The target was a bacterial GIY-YIG nuclease family protein, possibly a single domain of it: MARAFYVYILASETRELYVGITNNLARRLVQHRDGTDPYRYVFRHATTRLVHVETAGEARDAIQREKQLKGWTRRRKLALIEETNPAWDDLTVAWRIL

The starting binder was a nanobody (VHH), numbered here sequentially along its chain: QVQLVESGGGLVQAGGSLTLSCVASGRTSTIQHMGWFRQAPGKEREFVAAILLVADLTNYADSVKGRFTISRDDAKNTVYLQMNSLKPEETAVYYCAARAVVRTRGGHEYVDYWGQGTQVTVSS

The site centered on a loop near the target's C-terminus. Target Trp95 lay against binder His33, Phe37, Ala50, Ala97 and Arg99. The binder's CDR2 reached target Tyr6, Leu25, Ala26, Val53 and Leu91, while its CDR3 covered much of the stretch from Glu83 to Asp89. Every structure and outcome here reflects how a predictive model saw the interface, and none was measured in a lab.

The first mutant was Gln32Asn in CDR1, where the glutamine hydrogen-bonded to the backbone of target Thr84. Predicted affinity was essentially unchanged. The shorter amide made the same bond, and the starting design remained the running best.

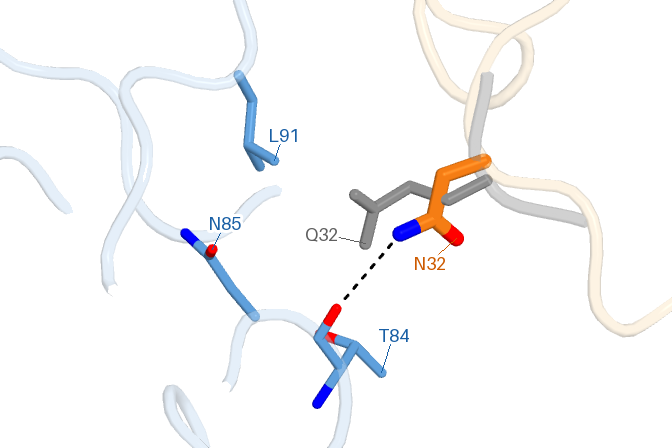
Gln32Asn near target Thr84, Asn85 and Leu91, with the old side chain in gray, the new one in orange and target residues in blue. Throughout, dashed lines are the polar contacts of just the one model drawn; the discussion ignores those that don't recur across predictions.

Asn59Leu changed a CDR2 residue that only grazed target Thr92 and Val93. This mutant was predicted to bind far worse. The model could not place it with confidence, so there were no reliable contacts to explain why, although the position may need a polar group.

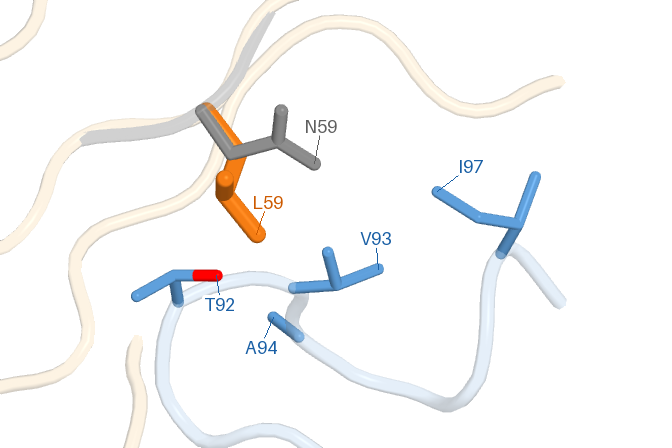
Asn59Leu laid onto the earlier pose, near target Thr92, Val93, Ala94 and Ile97.

Leu57Gln, also in CDR2, replaced a leucine resting on Leu25 and Ala26 of a target helix. The edit was computed to be strongly unfavorable. Again no dependable pose emerged. A polar amide was probably a poor partner for that nonpolar patch.

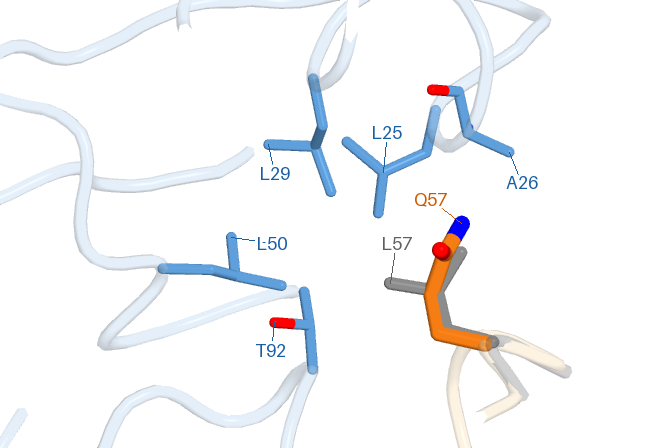
Leu57Gln laid onto the earlier pose, near target Leu25, Ala26, Leu29, Leu50 and Thr92.

His33Arg altered a CDR1 histidine that hydrogen-bonded to the backbone of target Leu91 and lay against Leu91, Ala94 and Trp95. The mutant outperformed the starting design in silico and became the running best. Of those contacts, arginine kept only Trp95, but binder framework residues Phe37 and Phe47 gained target Ile97 and Ala94, respectively. Binder Gln32 traded its bond to Thr84 for simple contact, and Leu57 left Leu25. Arginine's long, cationic side chain can lie well along an aromatic ring, and it may have let the target loop settle against the framework.

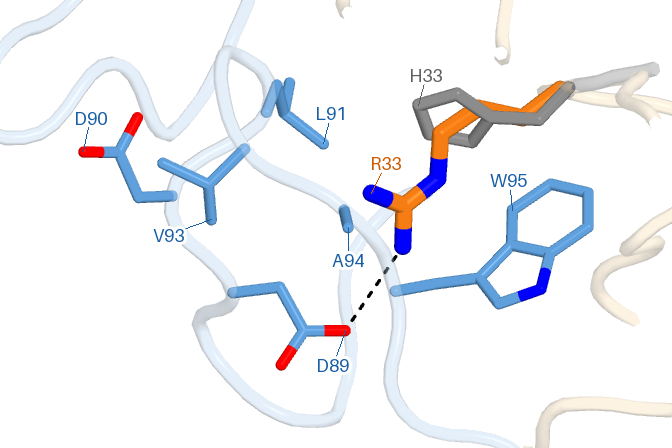
His33Arg with target Asp89, Asp90, Leu91, Val93, Ala94 and Trp95.

Thr30Ser edited a CDR1 residue with no stable contact to the target. The mutant was predicted to bind about as well as the running best and was not kept. Serine made no lasting contact either, so the missing methyl group probably mattered little.

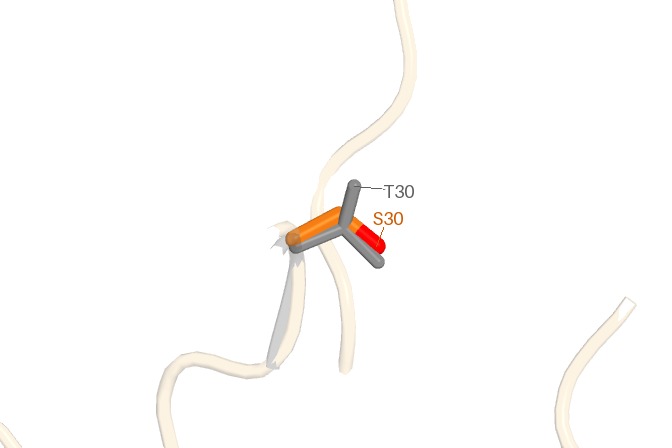
Thr30Ser, with no target residue close enough to be drawn.

Leu52Ile rearranged a CDR2 side chain that leaned on target Leu91. Predicted affinity was lower. Isoleucine still met Leu91, but binder Leu57 lost its contact with target Thr92. Branching next to the backbone may have fitted less well, even with size and hydrophobicity preserved.

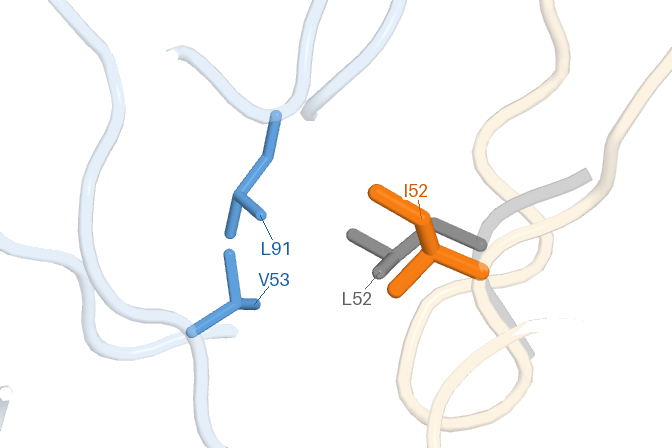
Leu52Ile beside target Val53 and Leu91.

Leu52Thr put a smaller, polar residue at the same contact with target Leu91. It underperformed the running best in silico. Threonine hydrogen-bonded to the Leu91 backbone, and binder Ala50 gained contact with Trp95, but these apparently did not repay the loss of leucine's nonpolar packing.

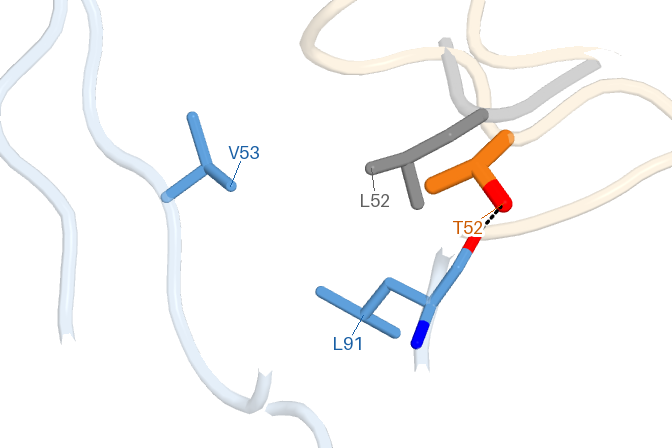
Leu52Thr beside target Val53 and Leu91.

Tyr110Ser removed a CDR3 tyrosine that hydrogen-bonded to target Asn85 and Asp89 and lay across Asn85, Pro86 and Ala87. This mutant was predicted to bind far better and became the running best, carrying Arg33 with it. Serine bonded to the backbone of Ala87. Elsewhere, binder Arg33 gained target Leu91, Val54 gained Thr55, and Asp112 bonded to the backbone of Leu98, while Gln32 and Val101 left Thr84. The bulky ring may have been holding the partners in a poorer fit, despite its own contacts.

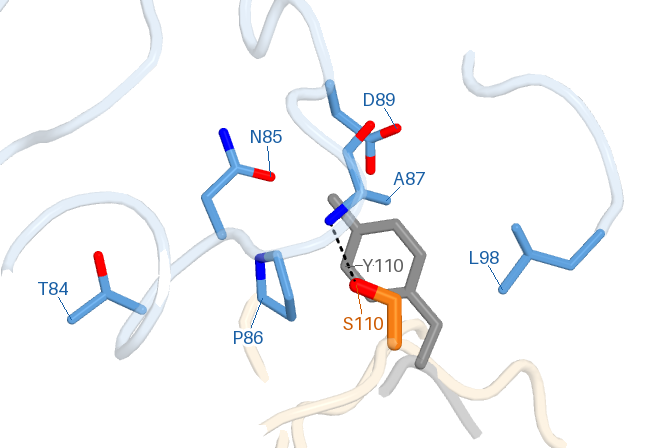
Tyr110Ser with target Thr84, Asn85, Pro86, Ala87, Asp89 and Leu98.

Ala50Val enlarged a CDR2 residue that sat against target Trp95. Predicted affinity was much lower. Valine touched both Trp95 and Ile97, but the pose shifted. Although new hydrogen bonds formed, binder Arg33 lost target Leu91, Phe37 lost Ile97, and Val54 lost Thr55. There was probably too little room beside the tryptophan for the added methyl groups.

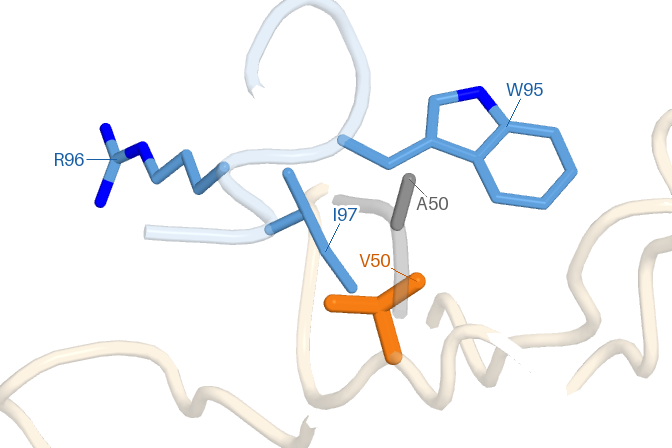
Ala50Val with target Trp95, Arg96 and Ile97.

Leu52Phe introduced a ring where leucine, in the running best, now touched both target Val53 and Leu91. The edit was computed to be highly unfavorable. Phenylalanine kept both partners, and binder Asn59 gained a bond to the Val93 backbone. However, the Arg33 contact with Leu91, the Val54 contact with Thr55 and the Ser110 bond to Ala87 all disappeared, suggesting that the ring disturbed the surrounding fit.

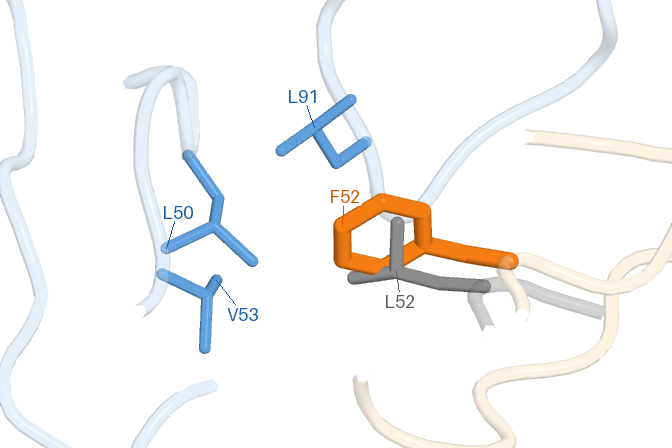
Leu52Phe with target Leu50, Val53 and Leu91.

Leu52Trp placed a larger ring at that contact with target Val53 and Leu91. The mutant was predicted to bind much worse. Tryptophan left Val53, lay against Asp89 and Leu91, and bonded to the Leu91 backbone. Binder Leu57 and Asn59 also gained Leu91, but Arg33 lost it, Val54 lost Thr55, and Leu57 lost Ala26. The indole seemed too big for leucine's place.

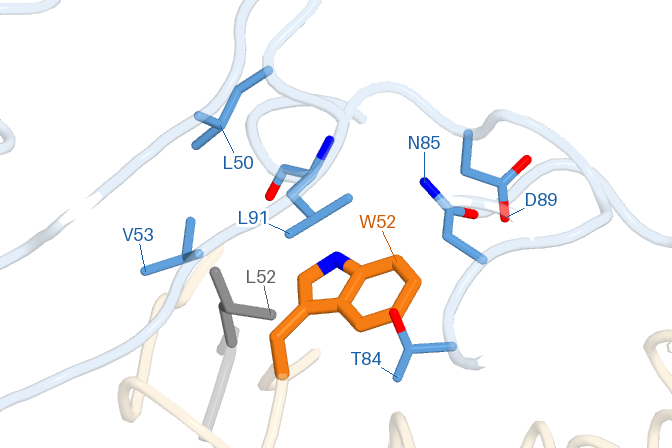
Leu52Trp with target Leu50, Val53, Thr84, Asn85, Asp89 and Leu91.

Val54Thr changed a CDR2 valine that rested on Val53 and Thr55 of a target strand. Its predicted affinity fell below that of the running best. A backbone hydrogen bond to Thr55 replaced the packing, and new contacts from binder Asn59 and Val101 did not make up for it. Because valine and threonine are similar in shape, the likely cost was exchanging a methyl for a hydroxyl.

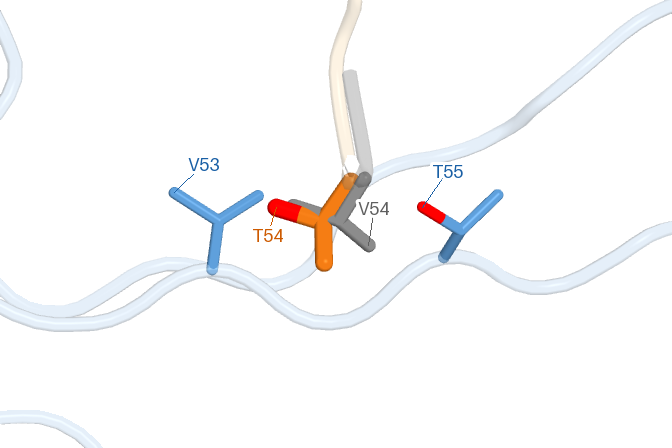
Val54Thr with target Val53 and Thr55.

Gly35Ala added a methyl group in CDR1, where glycine only skimmed target Trp95. The mutant underperformed by a wide margin in silico. Alanine pressed on Trp95 and binder Arg33 formed a salt bridge with target Asp89, but Asp112 lost its bond to Leu98. The space left by glycine may have been what let the tryptophan seat properly.

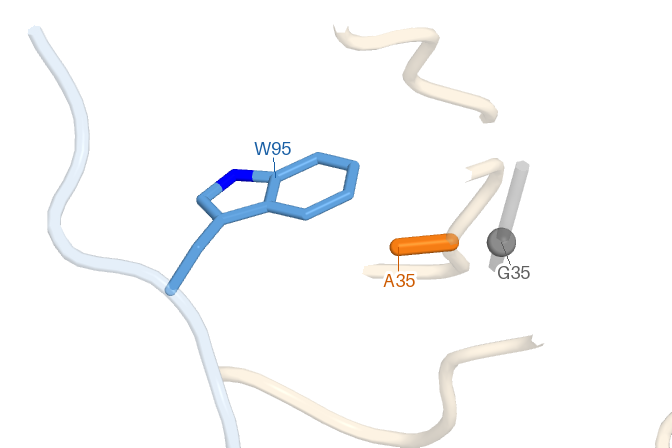
Gly35Ala beside target Trp95.

Leu52Gln swapped the leucine on target Val53 and Leu91 for an amide of similar size. Binding was predicted to be far worse. Glutamine hardly reached either partner, and binder Leu57 lost target Ala26, although Ala55, Asn59 and Val101 gained contacts. A polar group was presumably ill suited to these aliphatic neighbors.

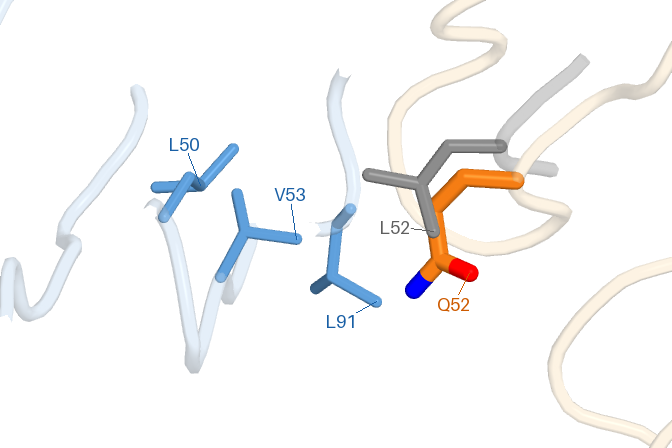
Leu52Gln with target Leu50, Val53 and Leu91.

Arg33Met replaced an arginine that, in the running best, lay against target Leu91 and Trp95 and hydrogen-bonded to the backbone of Val93. The edit was computed to be very unfavorable. Methionine kept only Trp95, and binder Ser110 lost its bond to Ala87. A long side chain alone was apparently not enough, and arginine's charged, hydrogen-bonding tip probably mattered.

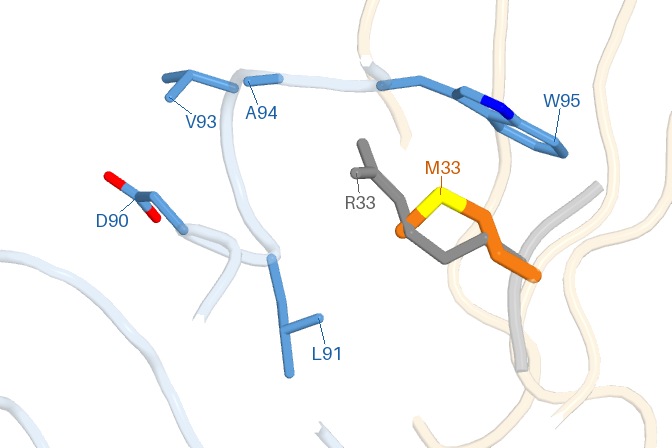
Arg33Met with target Asp90, Leu91, Val93, Ala94 and Trp95.

Leu52Asp put a negative charge where leucine met target Val53 and Leu91. Predicted affinity was far lower. The model found no pose it could trust, but burying a carboxylate among nonpolar side chains would be expected to be costly.

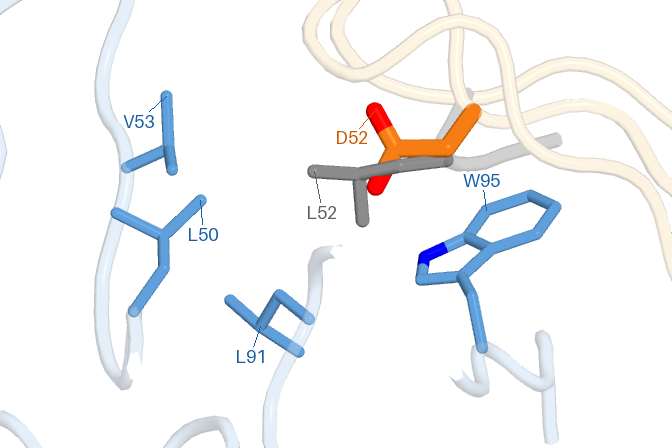
Leu52Asp laid onto the earlier pose, near target Leu50, Val53, Leu91 and Trp95.

The best design overall carried His33Arg and Tyr110Ser. It had a confidently modelled interface and was predicted to bind far better than the starting nanobody: QVQLVESGGGLVQAGGSLTLSCVASGRTSTIQRMGWFRQAPGKEREFVAAILLVADLTNYADSVKGRFTISRDDAKNTVYLQMNSLKPEETAVYYCAARAVVRTRGGHESVDYWGQGTQVTVSS

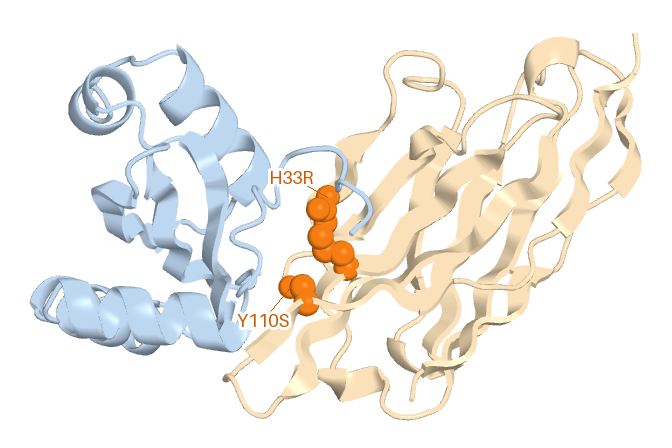
The final complex, with the target in pale blue, the binder in pale orange and the side chains that differ from the start as orange spheres.

Against this target, the predictions favored a binder that cradled Trp95 without crowding it. That meant keeping binder Gly35 and Ala50 small, and using arginine at position 33, ahead of histidine or methionine, to lie along the ring and bond to the loop backbone. Binder Phe37, Phe47 and Trp114 supplied aromatic surface for target Ala94 and Ile97, while Arg99 lay on Trp95 and paired with Asp89, though none of these was varied.

In CDR2, the predictions favored aliphatic side chains: Leu52 against target Val53 and Leu91, Val54 against the strand, and Leu57 against the helix. Leucine beat every alternative tried at position 52, whether differently branched, aromatic, polar or charged. Neighboring position 59 preferred asparagine to leucine. In CDR3, a small serine at position 110, bonded to the target's Ala87 backbone, was strongly favored over tyrosine, whereas conservative edits at CDR1 positions 30 and 32 made little difference. The edits to avoid were added bulk beside Trp95 or Leu91 and polar groups on the nonpolar CDR2 contacts, even when they brought a new hydrogen bond.